Tuning a nanobody against a bacterial carboxymuconolactone decarboxylase family protein

The target, a bacterial carboxymuconolactone decarboxylase family protein or one domain of it: MEQALAQLLRLRVAQINNCSYCLLVHHAAARTADIPPSKIETLTAWWETHLFTEEERAALAYAEALTRAADATVNSRIQEAHDRMATHFTEDEILEIAAVVINMNIWTRLKLAEGAMPTTAPPV

The starting nanobody: QVQLQESGGGLVQAGGSLRLSCAVSGIIFELYFMYWYRQAPGKQRELVAIIISIDIPFYADSAKGRFTISRDNTKNTVYLQMDNLKPEDTAVYYCNADNSFDNYWGQGTQVTVSS

Predicted complex (target, then binder):
Amino acid sequence: MEQALAQLLRLRVAQINNCSYCLLVHHAAARTADIPPSKIETLTAWWETHLFTEEERAALAYAEALTRAADATVNSRIQEAHDRMATHFTEDEILEIAAVVINMNIWTRLKLAEGAMPTTAPPV
Amino acid sequence: QVQLQESGGGLVQAGGSLRLSCAVSGIIFELYFMYWYRQAPGKQRELVAIIISIDIPFYADSAKGRFTISRDNTKNTVYLQMDNLKPEDTAVYYCNADNSFDNYWGQGTQVTVSS
Repeated sequence: MEQALAQLLRLRVAQINNCSYCLLVHHAAARTADIPPSKIETLTAWWETHLFTEEERAALAYAEALTRAADATVNSRIQEAHDRMATHFTEDEILEIAAVVINMNIWTRLKLAEGAMPTTAPPV
Repeated sequence: QVQLQESGGGLVQAGGSLRLSCAVSGIIFELYFMYWYRQAPGKQRELVAIIISIDIPFYADSAKGRFTISRDNTKNTVYLQMDNLKPEDTAVYYCNADNSFDNYWGQGTQVTVSS
């Protein structure tokens, strides 16, 4: 699995869960993985741009569906998102992507429960 | 310091079995997803199995029905039981610990399956 894709998905999960600690960590990780700034800046609206490949768009949709699984209007479409993944990825690749997304969801929720609010800001 | 130490590899005849171990130190083991990957000569590293923090396993297609991943949180160790081995299972097997923030790899253990 590509590291750039993994970091895009982790950052998107952090955005959906509104984890401020995770956002700082994973914005830095995305830059280190050489993800173009334009992808990072538009990630919250990834469906509204042509900057993401069809593989990336399928994986982002899948990550959102898994992350929002408790919402009944979203979980009814998880298999549709999986079917879209199957047009771009093998079953083993989908399993690996699902593991990245699930692992990140666990950790964003642990950080939220911990109350890990960043206390340091860059100098003005 | 974090260490992942694989062991249990070796030479085995087709149809045989091996049990790999990965002893982990320097992390809070229960907080990590544990993976087995393998890399055959001239091939890309490929997923074999995943076991998450609550002992739920997941398998790549090549491993289903033949391999079993498990973990012992009291010994900070993950295992891969490999049964009905085939020559195409010949590879270096790596364990990996990941928590989305930190990622650690072992040095690998060679598995060679003779026909």

The site is helical and centers on the target's stretch from D92 to W107, with R10 and H26 nearby. The nanobody meets it with its CDR loops and part of its framework. Numbering runs sequentially along each chain, not by an antibody scheme. All structures and binding outcomes here are computed predictions, and none has been measured.

Problem: In the binder's CDR1, F33 rests against target I102, N103 and I106. What does F33->Y do?

Solution: It is predicted to be damaging. No reliable binding pose emerges, but the added hydroxyl may be hard to bury on this largely nonpolar patch.

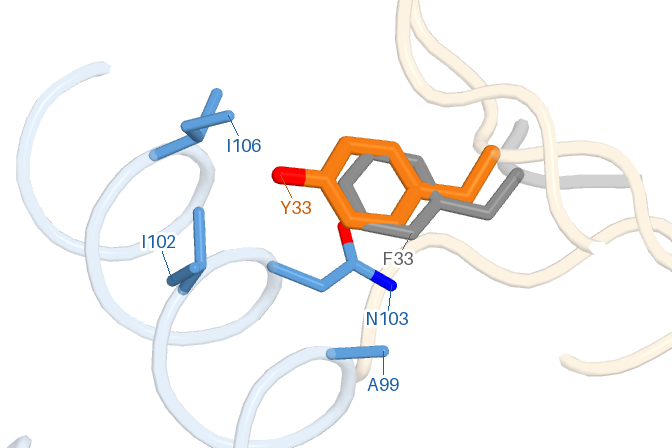
F33->Y, with the old side chain gray, the new one orange, and target A99, I102, N103 and I106 blue. These views use one predicted model apiece and draw its polar contacts as dashes; the text follows the consensus of the predictions, so the two can differ.

Problem: Binder Y35 grazes target A99 and N103, while F101 in CDR3 contacts target Y21, V25 and W107. How does Y35->S/F101->W fare?

Solution: The mutant underperforms in silico. Its placement is uncertain, and either change could be responsible.

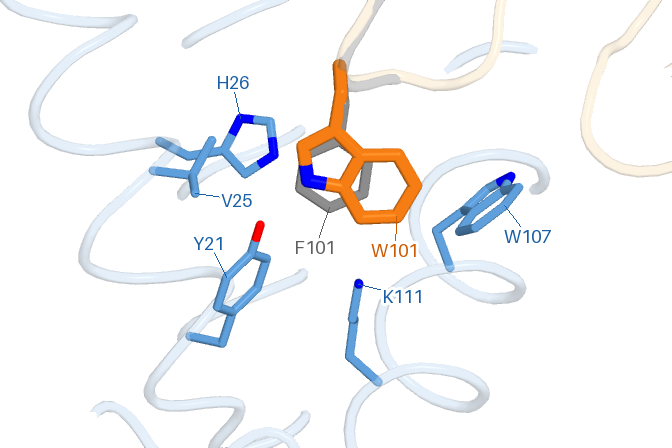
F101->W, overlaid on the earlier pose, by target Y21, V25 and W107.

Problem: F33->Q/Y35->H puts polar side chains opposite target A99, I102, N103 and I106. What follows?

Solution: The pair is expected to hurt. There is no dependable pose, though lost nonpolar surface is a plausible cause.

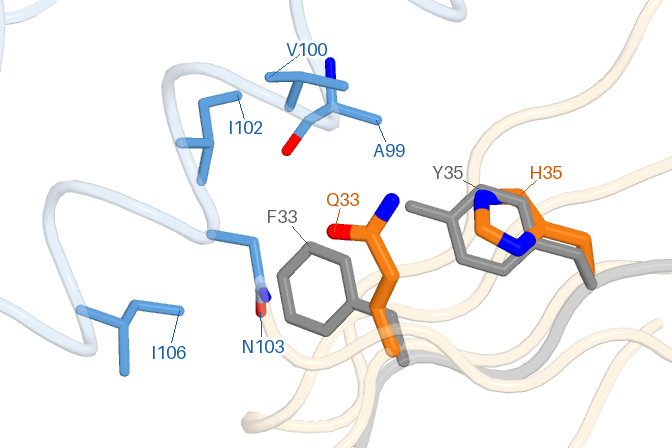
F33->Q/Y35->H by target A99, I102, N103 and I106.

Problem: What if F33->N/F101->R replaces the rings touching target I106 and W107, respectively?

Solution: This is predicted to destabilize the complex, with no trustworthy contacts to show why.

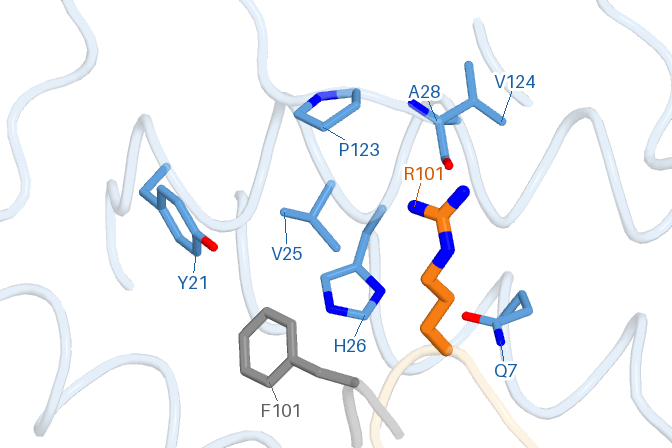
F101->R by target Y21, V25 and H26.

Problem: In CDR2, F58 leans on target L95, while binder F101 meets target Y21, V25 and W107. What about F58->H/F101->N?

Solution: It is predicted to be tolerated, without gain, and is not kept. H58 still touches target L95, and N101 retains only target W107, which gains binder S100 as a partner and loses L31. The ring at 101 may be dispensable.

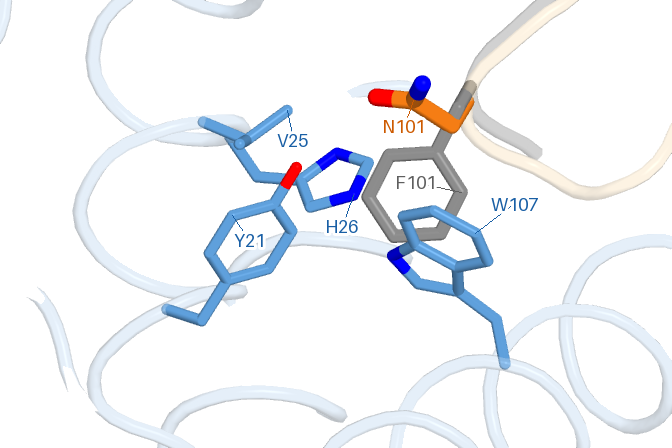
F101->N by target Y21, V25, H26 and W107.

Problem: Binder D98 hydrogen-bonds to target N103, which binder F33 also touches. How does F33->Y/D98->H do?

Solution: It underperforms in silico and finds no clear pose. The tyrosine was unfavorable alone, so the histidine's effect cannot be read here.

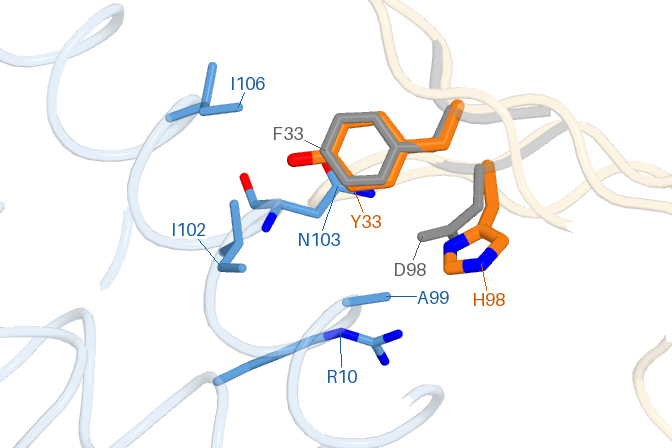
F33->Y/D98->H, overlaid on the earlier pose, by target R10, N103 and I106.

Problem: At those same positions around target N103, F33->S/D98->Y shrinks one side chain and enlarges the other. What happens?

Solution: The swap is predicted to be damaging, and the binding geometry is unresolved. Losing either the ring or the acid could matter.

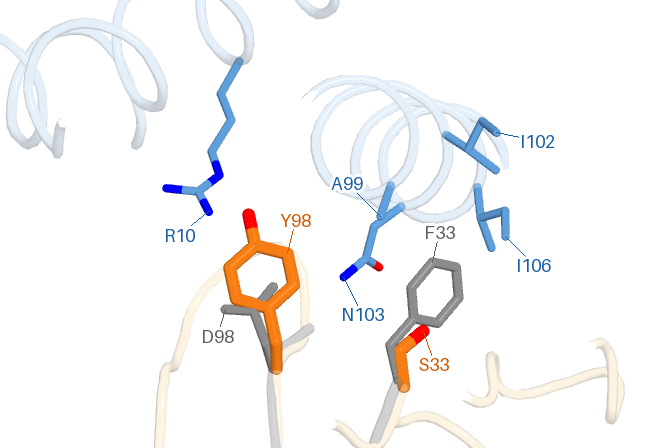
F33->S/D98->Y, overlaid on the earlier pose, by target R10, N103 and I106.

Problem: Binder F58 contacts target L95, and S100 nestles against target M104, hydrogen-bonding to its backbone. What comes of F58->P/S100->R?

Solution: It is expected to hurt, and no convincing pose appears. Proline might distort the backbone, or arginine might be too large for serine's space.

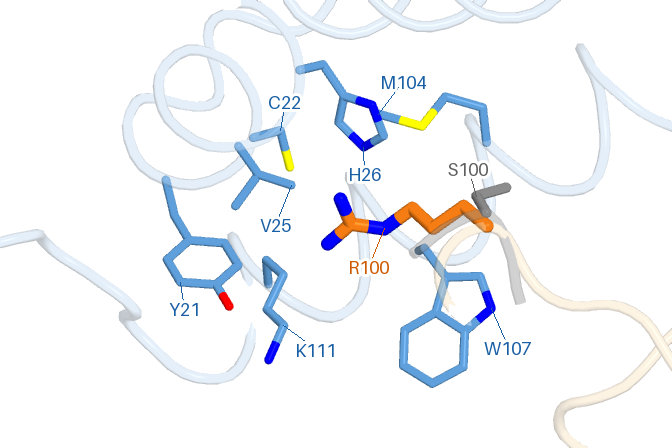
S100->R by target H26, M104 and W107.

Problem: Binder L31 touches target W107 and makes a backbone hydrogen bond to it, while F58 lies on target L95. What does L31->D/F58->R do?

Solution: It outperforms the start in silico and becomes the best design so far. Both positions keep their partners, though the hydrogen bond goes. Binder A60 now reaches target D92, and F101 reaches target K111. Arginine may suit the acidic surroundings of L95, but neither change is tested alone.

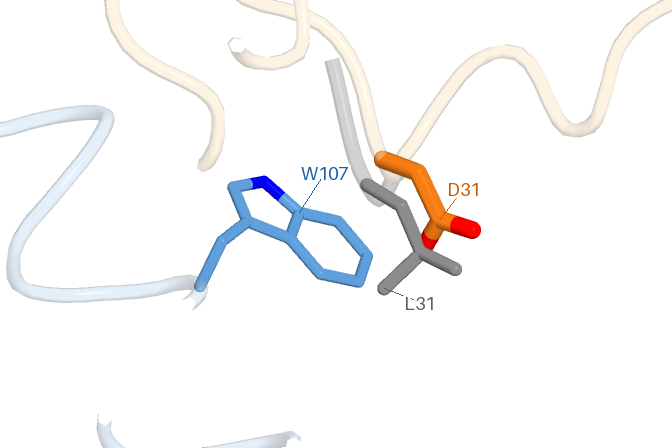
L31->D by target W107.

Problem: Binder D31 now sits against target W107, and I50 against target L95. How does D31->N/I50->M compare?

Solution: It is predicted to be severely damaging. Yet N31 restores the backbone hydrogen bond, M50 adds target A99, and binder L47 adds target E96. These contacts do not explain the loss.

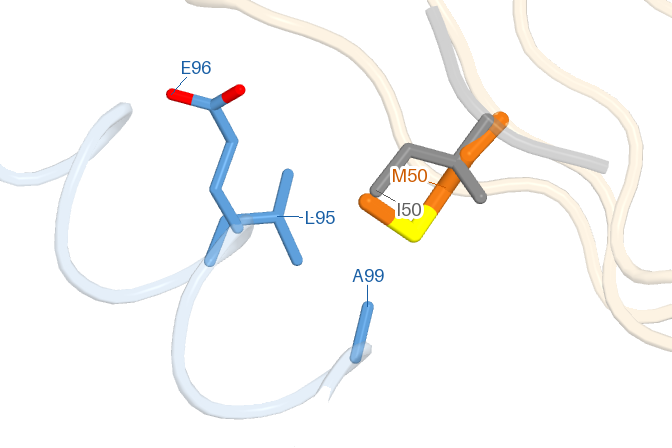
I50->M by target L95, E96 and A99.

Problem: Binder F33 currently touches target N103 and I106, and I56 has no steady partner. What about F33->W/I56->L?

Solution: The mutant is predicted to be neutral and is set aside. W33 also covers target A99 and I102, L56 stays off the target, and binder N99 loses a backbone hydrogen bond to target W107. The patch seems to accept a larger ring.

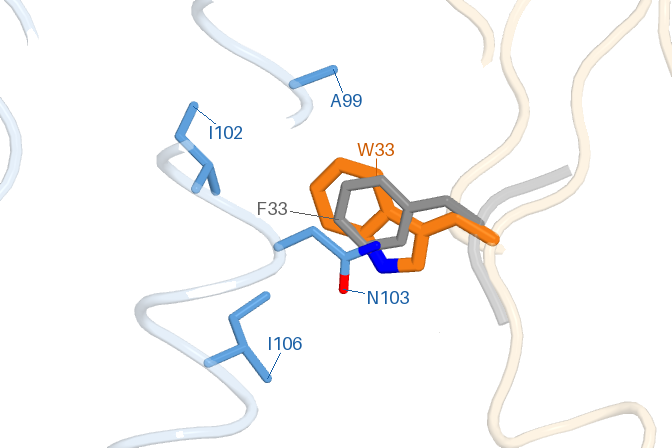
F33->W by target A99, I102, N103 and I106.

Problem: With F33->I, how does a branched aliphatic side chain do against target N103 and I106?

Solution: It is predicted to destabilize the complex greatly, leaving no reliable pose. Hydrophobicity alone seems insufficient, and a flat ring probably matters.

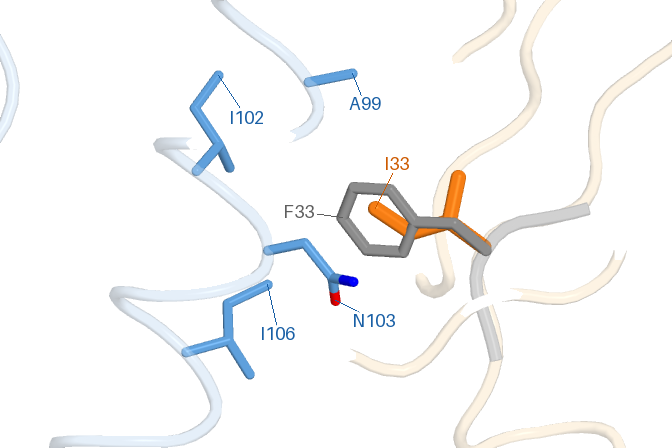
F33->I by target A99, I102, N103 and I106.

Problem: Binder D31 contacts target W107, and Y35 brushes target A99 and N103. What follows from D31->T/Y35->F?

Solution: This mutant underperforms badly in silico. With its pose uncertain, the contacts cannot say whether the lost charge or the lost tyrosine hydroxyl matters more.

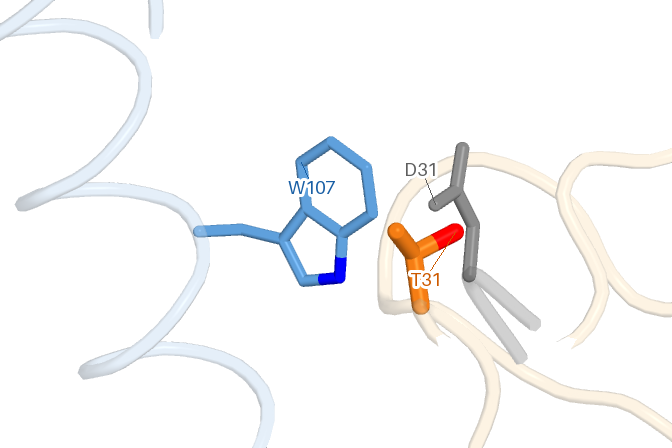
D31->T by target W107.

Problem: Binder F101 spreads across target Y21, V25, H26, W107 and K111. What does F101->A do?

Solution: It is predicted to be advantageous and is carried forward. A101 touches only target W107. Binder D31 and N99 lose their links to that tryptophan, and A60 leaves target D92. However, binder S100 gains contact with target W107 and a hydrogen bond to the backbone of target N103. Removing bulk probably lets CDR3 settle closer to the helix.

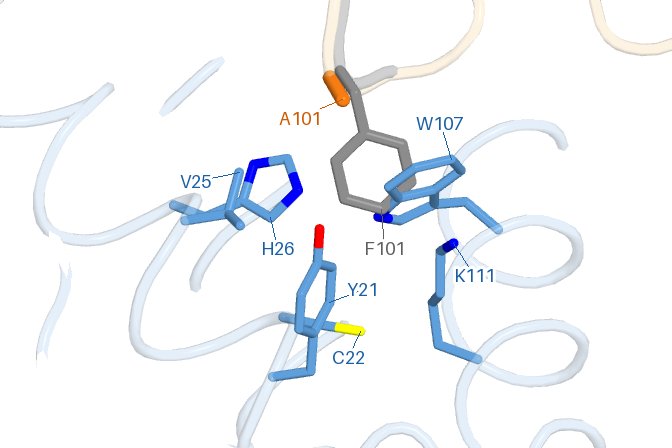
F101->A by target Y21, V25, H26, W107 and K111.

Problem: Neither I54 nor the binder's own N103 steadily touches the target. How does I54->E/N103->Q fare?

Solution: The pair is expected to help, and both changes are kept. E54 has no steady partner, Q103 only skims target Q7 and R10, and binder D98 loses a hydrogen bond to target N103. The contacts offer no clear reason for the gain.

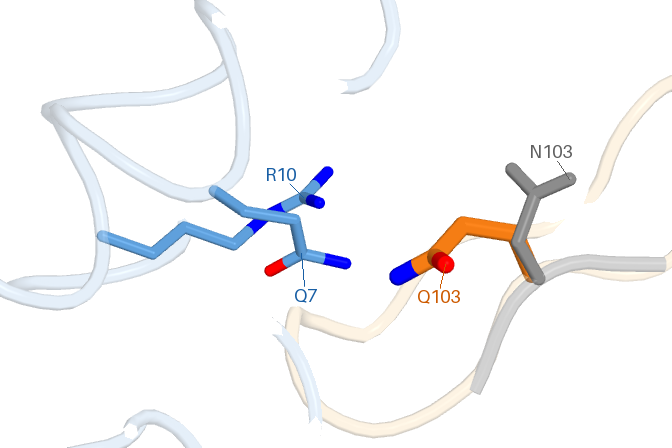
Binder N103->Q by target Q7 and R10.

Problem: Binder Y35 now rests on target A99, while D98 forms a salt bridge with target R10 and a backbone hydrogen bond to target N103. What about Y35->M/D98->S?

Solution: It is predicted to be highly damaging, with no credible pose. Serine cannot make the salt bridge, although losing the ring may contribute too.

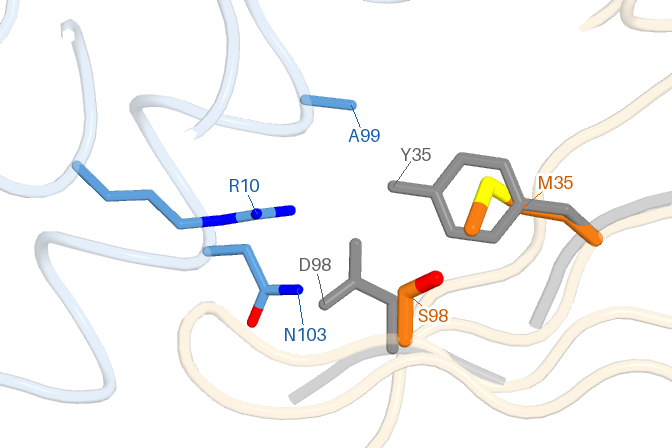
Y35->M/D98->S, overlaid on the earlier pose, by target R10, A99 and N103.

Problem: What if D98->H alone replaces that partner of target R10 and N103?

Solution: It is expected to hurt greatly. The pose is unresolved, but this single change suggests that a small acid opposite R10 is important.

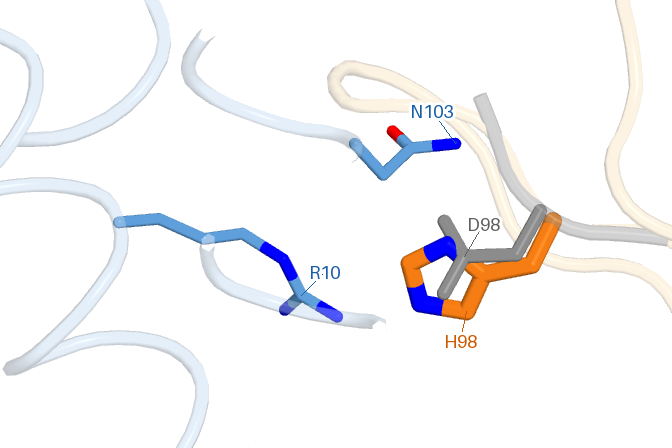
D98->H by target R10 and N103.

Problem: Binder S100 hydrogen-bonds to the backbone of target N103 and M104 and lies against M104 and W107. What does S100->G do?

Solution: It underperforms in silico. G100 trades those contacts for a backbone hydrogen bond to target H26, while binder D98 regains a hydrogen bond to target N103 and N99 touches target W107. These apparently cannot replace the serine hydroxyl, and glycine may also loosen the loop.

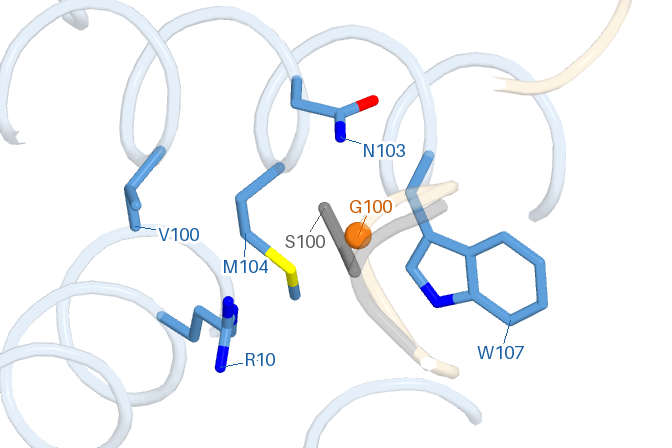
S100->G by target N103, M104 and W107.

The best design overall carries L31->D/I54->E/F58->R/F101->A/N103->Q. It far outperforms the start in silico, and its interface is modelled with confidence.

Its sequence: QVQLQESGGGLVQAGGSLRLSCAVSGIIFEDYFMYWYRQAPGKQRELVAIIISEDIPRYADSAKGRFTISRDNTKNTVYLQMDNLKPEDTAVYYCNADNSADQYWGQGTQVTVSS

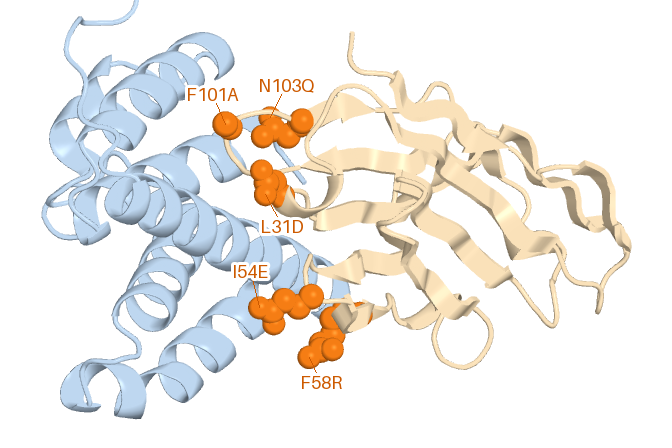
The final complex, with the target pale blue, the binder pale orange and the changed side chains as orange spheres.

The predictions favor a binder with phenylalanine at 33 against target A99, N103 and I106, with tryptophan apparently acceptable. In CDR3, they favor aspartate at 98 to pair with target R10, serine at 100 to bond to the helix backbone, and a small alanine at 101 beside target W107.

Further along the helix, binder L47, I50 and R58 gather around target L95, Y37 hydrogen-bonds to target E96, and D61 makes a backbone hydrogen bond to target D92. Binder Y35 covers target A99, and every mutant replacing it fares worse, though always alongside another change. The gains from D31 with R58, and from E54 with Q103, likewise belong to the pairs.

The predictions argue against tyrosine or isoleucine at 33, and probably small polar residues there too. They also argue against removing the acid at 98 or the hydroxyl at 100, and against keeping a bulky ring at 101 just because it touches more of the target.